# Side-chain preferences of a nanobody directed at a Chloroflexus ATPase-domain protein

The target was a histidine kinase/HSP90-like ATPase domain-containing protein from Chloroflexus, possibly a single domain of it, and the binder was a nanobody (VHH).

Target sequence: MKHIQTQKITVSNDADLILLRQILRQSTRTMGFSPAKQARITAAISEVLRACIAHFCTNDVSIHCEDNNHTHALVIECDTDGETYHRVANQPSVQTAYQLIDDVKVKSSPFGYHIEFRIGVA

Starting nanobody sequence: QLQLVESGGGLVQAGGSLRLSCTASGSTSKMGWFRQGPGKEREFVAVIYVSNGNTYYVDSVKGRFTISRDNAKNTLYLQMNSLKSEDTAVYYCAARGSDWDFLEVYWGKGTRVTVSS

Structure prediction before any mutation:
Amino acid sequence: MKHIQTQKITVSNDADLILLRQILRQSTRTMGFSPAKQARITAAISEVLRACIAHFCTNDVSIHCEDNNHTHALVIECDTDGETYHRVANQPSVQTAYQLIDDVKVKSSPFGYHIEFRIGVA
Amino acid sequence: QLQLVESGGGLVQAGGSLRLSCTASGSTSKMGWFRQGPGKEREFVAVIYVSNGNTYYVDSVKGRFTISRDNAKNTLYLQMNSLKSEDTAVYYCAARGSDWDFLEVYWGKGTRVTVSS
């Protein structure tokens, strides 16, 4: 199975978004996602983070793969503060981005919210 | 094992000011303050991101509290101005290490702040 090394990026401005999109394109291509899925993942994750930046949120983002006998998935994890999450989550563009990703989990964390995006290659 | 040591708590009159400090024993990716008032659950107060200095606050302290960090000393501060009785709480320093575990949060033992009317 095709693997990626875990990547960590702090996203707080437009330059960071450009780098995030590059990482997502490389990761999804390396893992064997279809071109349509590569574009969908990149657009969806980028829109969520762009909305956070518009509300002066900084996000620590981890991008890694899970590979076991039955699962080959790209996993993207973000920490965001609770104040920003509430403002961002209700925006129509963010709701659309969440729906483009099949598995989005949001949990309370000490610093606000933890968001996990999980996308299977198949 | 990240260790956090708070100081600066005490008794202060309403309208007064107090500055809390928290020193971390190792590298952190973000640091923040939480508080637990009498009979209440612990609540978020403020956070600062180490990489870029961005800050966020709970609405009830905006304009009165300022979070900051001394990068060289790995020390977190909370400047609390215009204190109110409802700010009375044990204040906890919290930090996330530079590791991959986003759920791992380290806590100090807390410092008590009492605001008298």

The site lay mainly on the target's β-strands, at Lys8 to Thr10, Thr58, Asp60 to Ser62, Glu77, Asp79 to Asp81 and His114. Loops contributed Ser12, Gly82, Ser109, Pro110 and Phe111. Residues were numbered sequentially along each chain, without an antibody numbering scheme.

All structures were predicted, and every effect came from comparing computed interfaces rather than from measurement. Each trial introduced substitutions into the best nanobody so far, termed the parent sequence.

## 1. Gly32Thr + Tyr56Phe + Arg96Gly + Asp99Glu

Relative to the starting sequence, Gly32Thr + Tyr56Phe + Arg96Gly + Asp99Glu was predicted to disfavor complex formation. Neither nanobody could be placed reliably on the target, so no contacts explained the difference. The starting sequence remained the parent.

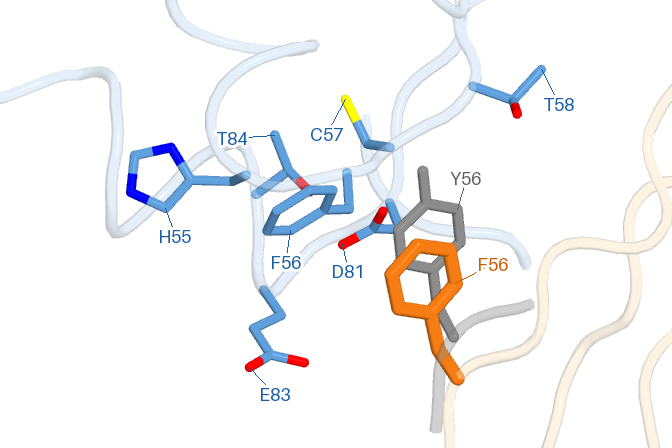
Tyr56Phe, with the old side chain in gray, the new one in orange, and target residues including Phe56, Thr58 and Asp81 in blue. Only one of the repeated predictions is pictured each time, with dashes for its possible hydrogen bonds; the description keeps to bonds found in a majority of the models.

## 2. Val105Leu

Val105Leu was expected to weaken binding. It enlarged an aliphatic side chain at the end of the third complementarity-determining region (CDR3). With the binding orientation uncertain before and after, the cause was unresolved, and valine was kept.

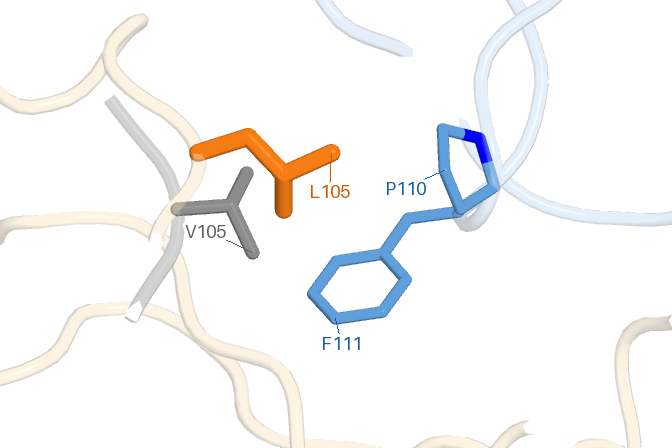
Val105Leu, shown with target Pro110 and Phe111.

## 3. Tyr56Leu

For the Tyr56Leu variant, the predicted strength of binding grew greatly. The nanobody now adopted a defined pose, in which Leu56, just beyond CDR2, packed against target Asp81. A compact aliphatic side chain may have fitted where an aromatic ring did not, although there was no reliable earlier pose for comparison. This variant became the parent sequence.

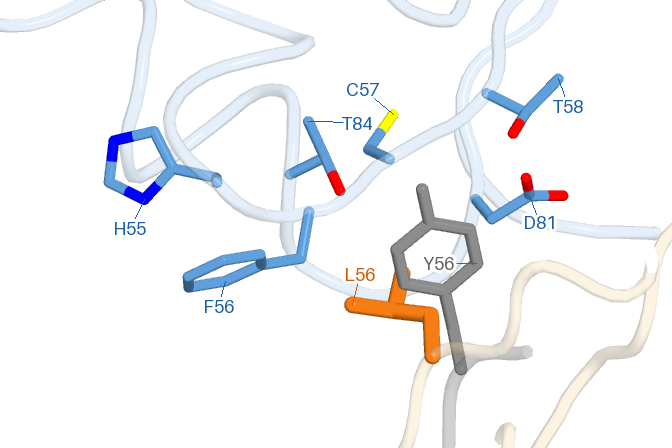
Tyr56Leu, shown with target Phe56, Thr58, Asp81 and Thr84.

## 4. Phe102Ser

With Phe102Ser, modelled binding went down sharply. In the parent sequence, this CDR3 ring lay across target Asp60, Ser62, Glu77, Asp79 and His114, whereas the variant had no dependable pose. Serine was probably too small to cover that stretch of sheet, and it was discarded.

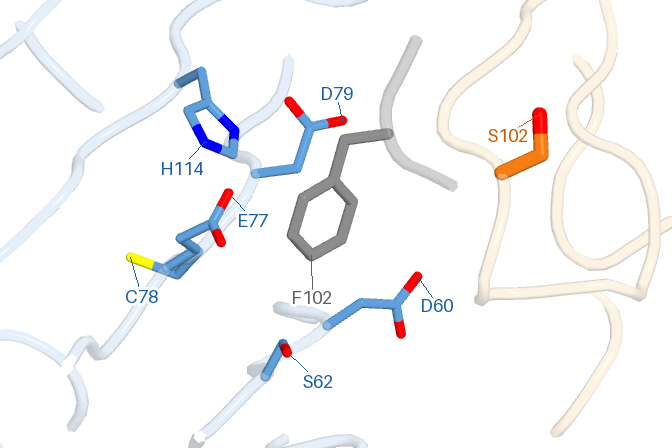
Phe102Ser, overlaid on the parent pose, with target Asp60, Ser62, Glu77, Asp79 and His114.

## 5. Ala95Trp

Carrying Ala95Trp, the nanobody was predicted to bind much less strongly. Ala95, at the base of CDR3, had only grazed target Phe111, yet its replacement left the orientation undefined. Lost contact could hardly account for this, but the bulky indole may have disturbed the loop. Alanine was retained.

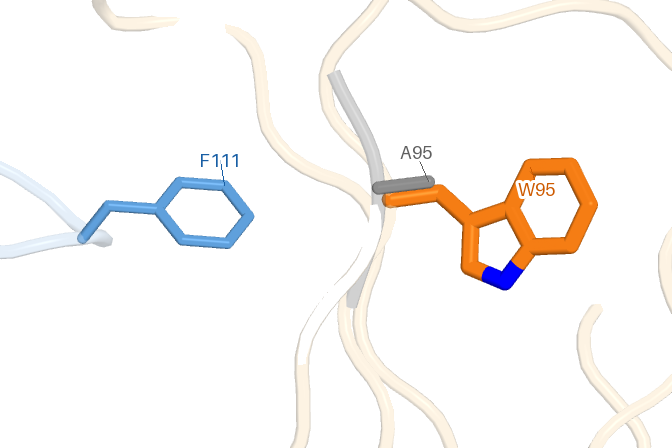
Ala95Trp, shown with target Phe111.

## 6. Arg96Glu

Relative to the parent sequence, Arg96Glu was predicted to disfavor complex formation strongly. Arg96 in CDR3 had packed against target Asp60 and formed salt bridges with Asp60 and Asp79. The variant could not be positioned with confidence, plausibly because these carboxylates repelled glutamate, and it was not pursued.

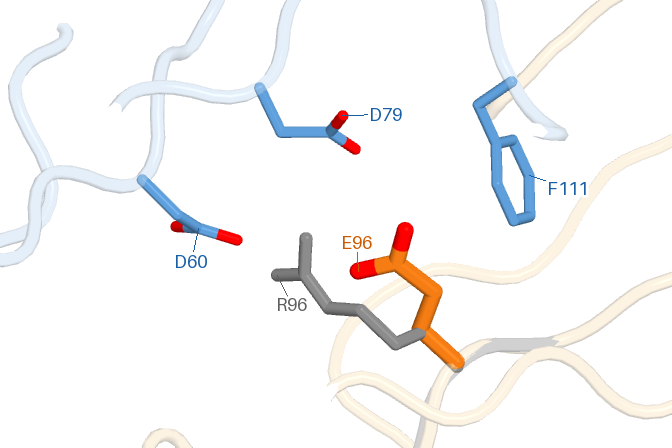
Arg96Glu, overlaid on the parent pose, with target Asp60, Asp79 and Phe111.

## 7. Lys30Asp

Lys30Asp was expected to weaken binding greatly. Lys30, at the end of CDR1, had formed salt bridges with target Asp79 and Asp81 while resting against Phe111. Aspartate kept only the Phe111 contact, and the pose shifted. Binder Phe34 and Phe44 lost packing, and new contacts, including binder Trp107 against target Pro110, did not compensate. The acidic patch again appeared to resist a negative charge, and lysine stayed.

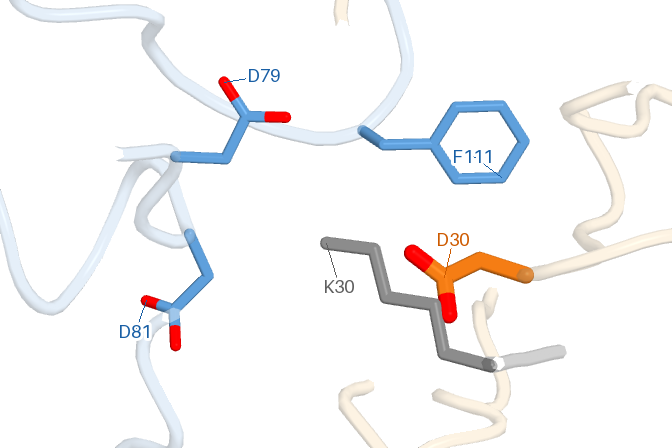
Lys30Asp, shown with target Asp79, Asp81 and Phe111.

## 8. Tyr49Ile

For the Tyr49Ile variant, the computed strength of binding shrank markedly. Tyr49 in CDR2 had packed against target Thr58 and Asp81, hydrogen bonding to Asp81 and to the Thr58 backbone. Isoleucine preserved only the Thr58 packing, and binder Phe44 and Val47 also lost contact with target Asp81. The position seemed to need a polar group able to reach that aspartate, and the substitution was dropped.

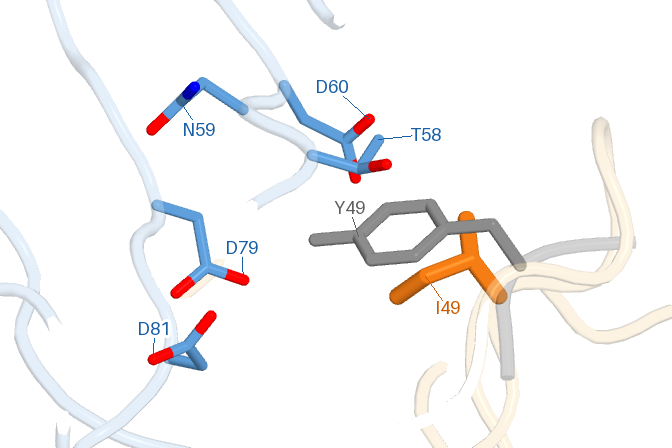
Tyr49Ile, shown with target Thr58, Asp60, Asp79 and Asp81.

## 9. Tyr49Asp + Thr55Ser + Arg96Lys + Trp100Leu

With Tyr49Asp + Thr55Ser + Arg96Lys + Trp100Leu, predicted binding fell steeply, and no reliable pose remained. The set introduced an acid where tyrosine had bonded to target Asp81, and removed an indole that had covered target Lys8, Ile9, Thr10 and Asp60. Lys96 conserved the positive charge, and Thr55 had only brushed target Phe56. The individual effects could not be separated, and none of the substitutions was kept.

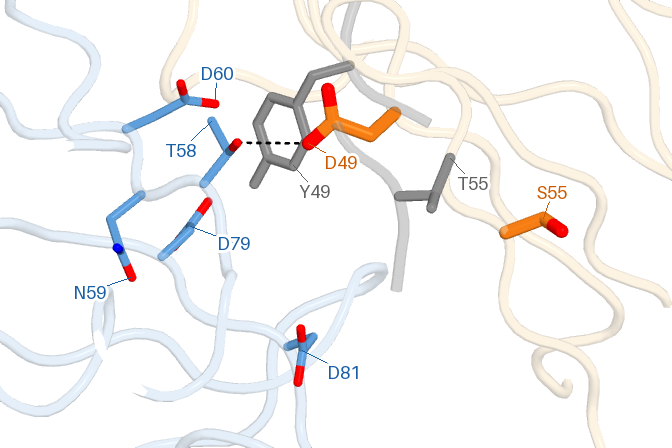
Tyr49Asp + Thr55Ser, shown with target Thr58, Asp60, Asp79 and Asp81.

## 10. Asn54Arg

Carrying Asn54Arg, the nanobody was predicted to bind far less strongly. Asn54 in CDR2 had hydrogen bonded to target Thr58, whereas arginine merely skimmed target Phe56 and Thr58. Binder Lys30 also lost its salt bridge to target Asp81. Even near an acidic surface, extra positive charge apparently could not replace a short, well-placed amide, and the parent sequence stood.

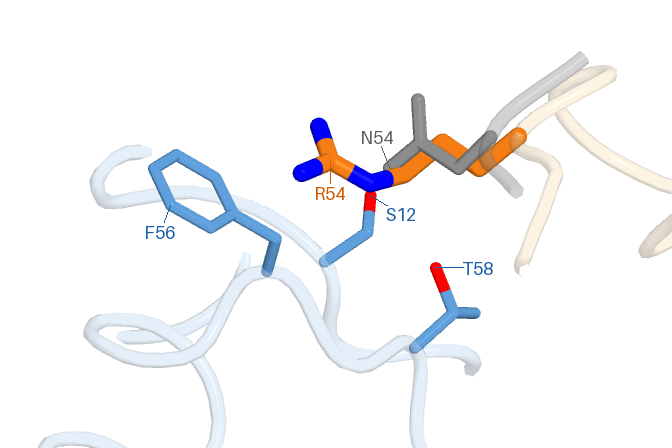
Asn54Arg, shown with target Ser12, Phe56 and Thr58.

## 11. Tyr49Arg

Relative to the parent sequence, Tyr49Arg was predicted to disfavor complex formation. Arginine kept the packing against target Thr58 and exchanged the tyrosine's hydrogen bonds for salt bridges with Asp60 and Asp81. However, binder Phe44 and Val47 again lost contact with target Asp81. Charge pairing may explain why the penalty was smaller than with isoleucine, but tyrosine remained in place.

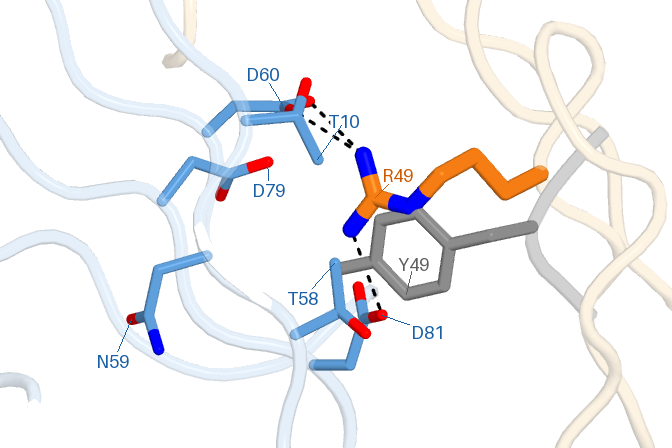
Tyr49Arg, shown with target Thr58, Asp60, Asp79 and Asp81.

## 12. Phe102Lys

Phe102Lys was expected to weaken binding severely. Although the ring had lain against the target's acidic Asp60, Glu77 and Asp79, a lysine there yielded no trustworthy pose. Together with the serine result, this suggested that a broad, flat side chain mattered more here than complementary charge. Phenylalanine was retained.

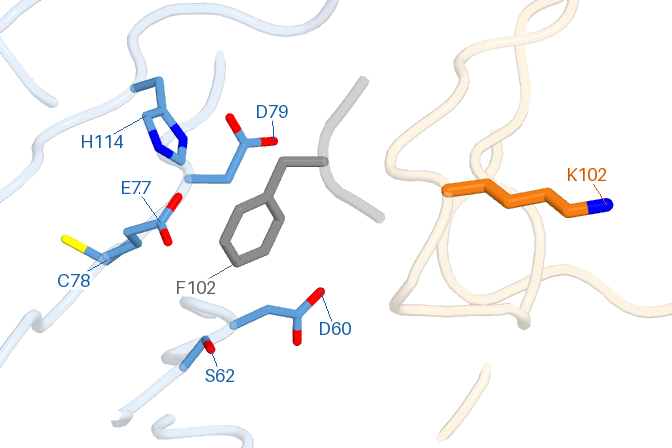
Phe102Lys, overlaid on the parent pose, with target Asp60, Glu77, Asp79 and His114.

## 13. Met31Ile + Tyr49Leu + Arg96Tyr + Phe102Asn

For the Met31Ile + Tyr49Leu + Arg96Tyr + Phe102Asn variant, the predicted strength of binding shrank greatly, and the orientation became uncertain. Met31 had made only marginal contact with target Phe111, but the hydrogen bonds of Tyr49, the salt bridges of Arg96 and the ring of Phe102 were removed from the binder together. Any of these losses could have contributed, and the set was discarded.

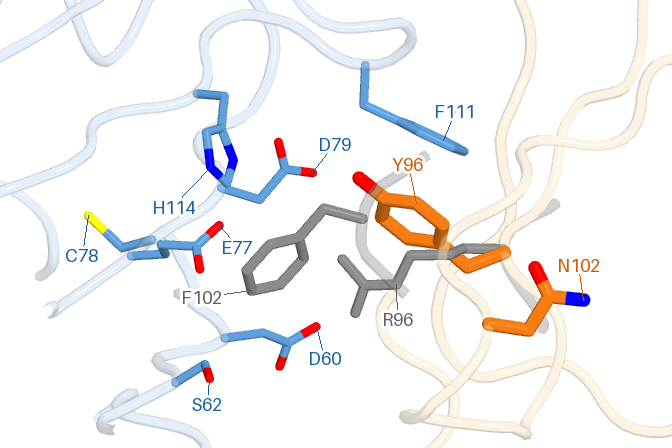
Arg96Tyr + Phe102Asn, overlaid on the parent pose, with target Asp60, Asp79, Phe111 and His114.

## 14. Tyr49His

With Tyr49His, modelled binding went up. Histidine retained the packing against target Thr58 and the hydrogen bond to Asp81, but gave up the Thr58 backbone bond and the Asp81 packing. Nearby, binder Asn52 gained a hydrogen bond to target Thr58. The smaller polar ring may have let CDR2 settle more favorably while still engaging the aspartate. His49 entered the parent sequence.

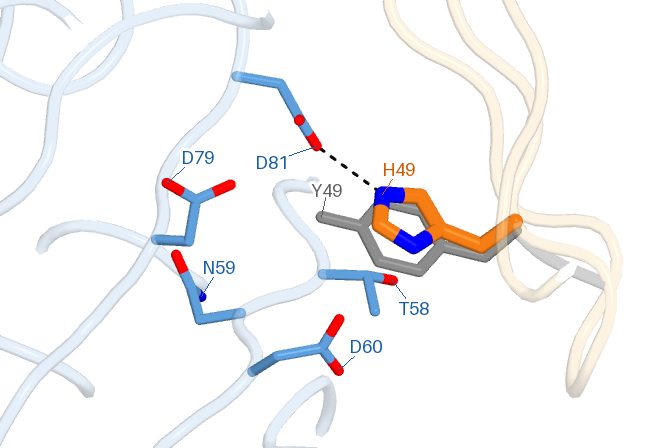
Tyr49His, shown with target Thr58, Asp60, Asp79 and Asp81.

## 15. Asn54Arg + Ala94Val + Asp99Ser + Phe102Ser

Carrying Asn54Arg + Ala94Val + Asp99Ser + Phe102Ser, the nanobody was predicted to bind much less strongly, and it lacked a defined pose. Ala94 had packed against target Phe111, while Asp99 had scarcely reached target Lys8. Asn54Arg and Phe102Ser had each been very damaging alone and probably were again, leaving the other effects unknown. The parent sequence was unchanged.

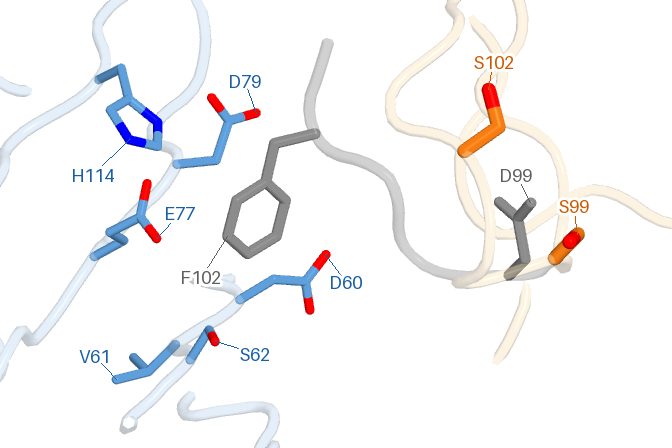
Asp99Ser + Phe102Ser, overlaid on the parent pose, with target Asp60, Ser62, Glu77 and His114.

## 16. Lys30Val

Relative to the parent sequence, Lys30Val was predicted to disfavor complex formation. Valine still packed against target Phe111 but could not form salt bridges with Asp79 and Asp81. A bridge between binder Asp59 and target Arg87 also disappeared. The penalty was milder than aspartate's had been, consistent with losing attraction without adding repulsion. Lysine was kept.

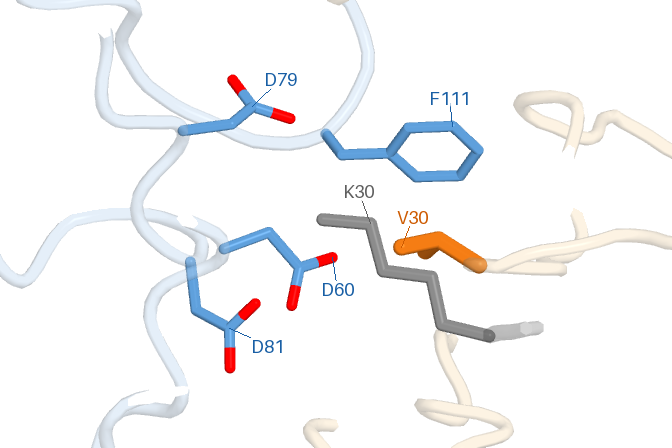
Lys30Val, shown with target Asp60, Asp79, Asp81 and Phe111.

## 17. Asp101Asn

Asp101Asn was expected to leave binding essentially unchanged. Neither side chain at this CDR3 position made a persistent contact with the target, which probably explained why removing the charge mattered little. The parent sequence kept aspartate.

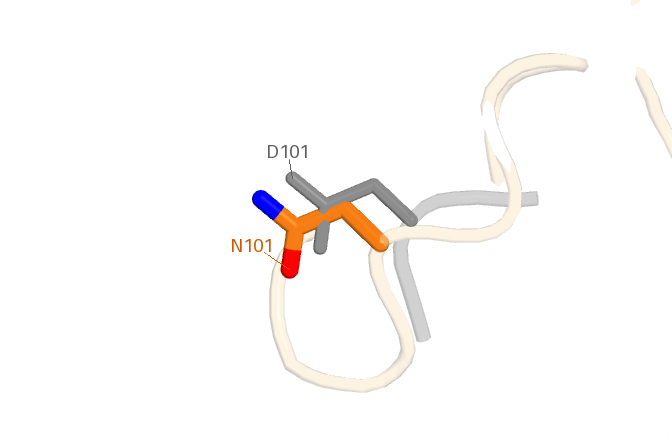
Asp101Asn, with no target residue close enough to be drawn.

## 18. Val47Ile + Leu56Gly + Arg96Leu + Trp100Tyr

For the Val47Ile + Leu56Gly + Arg96Leu + Trp100Tyr variant, the computed strength of binding shrank sharply. Binder positions 47 and 56 both stopped packing against target Asp81, which also lost its salt bridge to binder Lys30. Leu96 traded the arginine's salt bridge with target Asp60 for packing against Phe111. Tyr100 lay against target Thr6 and Lys8, without the tryptophan's contacts to Ile9, Thr10 and Asp60. A general loosening from the acidic patch seemed likely, though no single substitution could be blamed, and the variant was set aside.

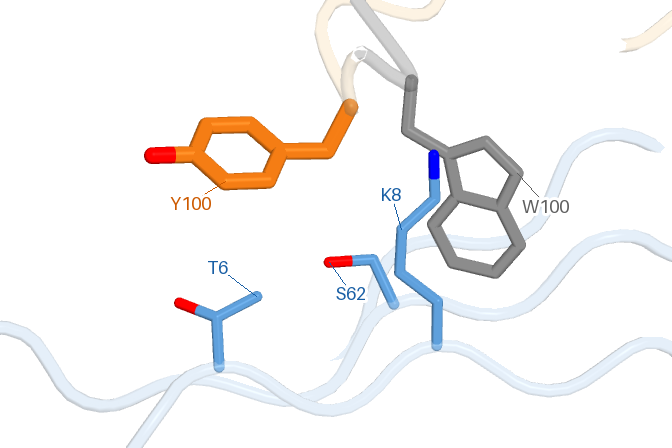
Trp100Tyr, with the parent overlaid on the new pose, beside target Thr6, Lys8 and Ser62.

## 19. Ser98Ala + Trp100Tyr + Asp101Asn + Leu103Gly

With Ser98Ala + Trp100Tyr + Asp101Asn + Leu103Gly, predicted binding went up. Whereas tryptophan had offered packing alone, Tyr100 packed against target Lys8, Asp60, Val61 and Ser62 and hydrogen bonded to Thr10 and Asp60. Ala98 lightly touched target Lys8, while Asn101 and Gly103 in the binder made no lasting contact. Elsewhere, binder Ser51 gained a hydrogen bond to target Thr10, and binder Arg96 and Trp107 gained packing against target Phe111 and Pro110, respectively, although binder Asn52 lost its bond to target Thr58.

The tyrosine offered a plausible explanation, but it was never tested alone and had sat differently in the preceding trial. The accompanying substitutions may have helped by reshaping CDR3. All four were carried forward.

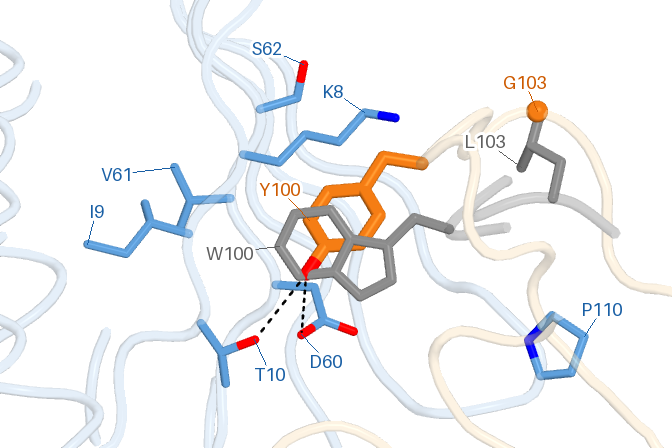
Trp100Tyr + Leu103Gly, shown with target Lys8, Thr10, Asp60, Ser62 and Pro110.

## The resulting design and the target's preferences

The best design was that of trial 19, which differed from the start by Tyr49His + Tyr56Leu + Ser98Ala + Trp100Tyr + Asp101Asn + Leu103Gly. It was predicted to bind far better than the starting nanobody, with moderate confidence in the modelled interface.

Final nanobody sequence: QLQLVESGGGLVQAGGSLRLSCTASGSTSKMGWFRQGPGKEREFVAVIHVSNGNTLYVDSVKGRFTISRDNAKNTLYLQMNSLKSEDTAVYYCAARGADYNFGEVYWGKGTRVTVSS

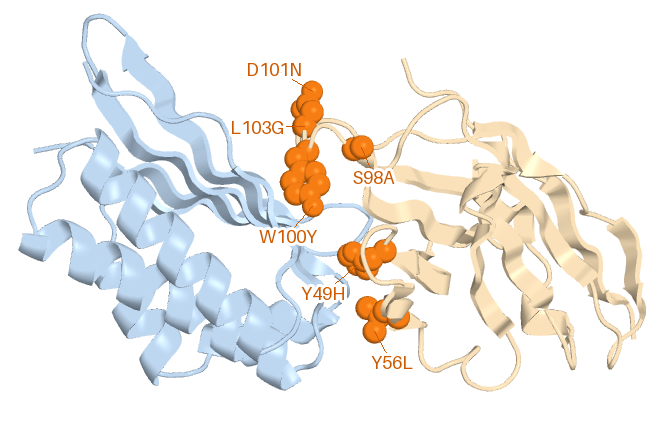
The final complex, with the target in pale blue, the nanobody in pale orange, and side chains that differ from the start as orange spheres.

The predictions favored positive charge at particular binder positions: Lys30 facing target Asp79 and Asp81, and Arg96 facing target Asp79. Around target Thr58 and Asp81, they favored a compact hydrogen-bonding ring at binder position 49, a short amide at 54 and leucine at 56, the substitution that gave the largest gain. Across the sheet they favored aromatic side chains, with phenylalanine at 102 and, within the altered CDR3, tyrosine at 100. Binder Phe34, Val47, Val105 and Trp107 supplied hydrophobic packing against the target loop bearing Pro110 and Phe111, although their separate contributions in this pose were not tested.

The predictions disfavored acids at binder positions 30 and 96, valine at 30, isoleucine at 49, a bulky ring at 95 and serine at 102. They also disfavored adding positive charge at 49, 54 or 102. Acidic as this surface was, the modelled interface was best served by keeping the existing salt bridges and surrounding them with close-fitting rings and short hydrogen-bonding groups.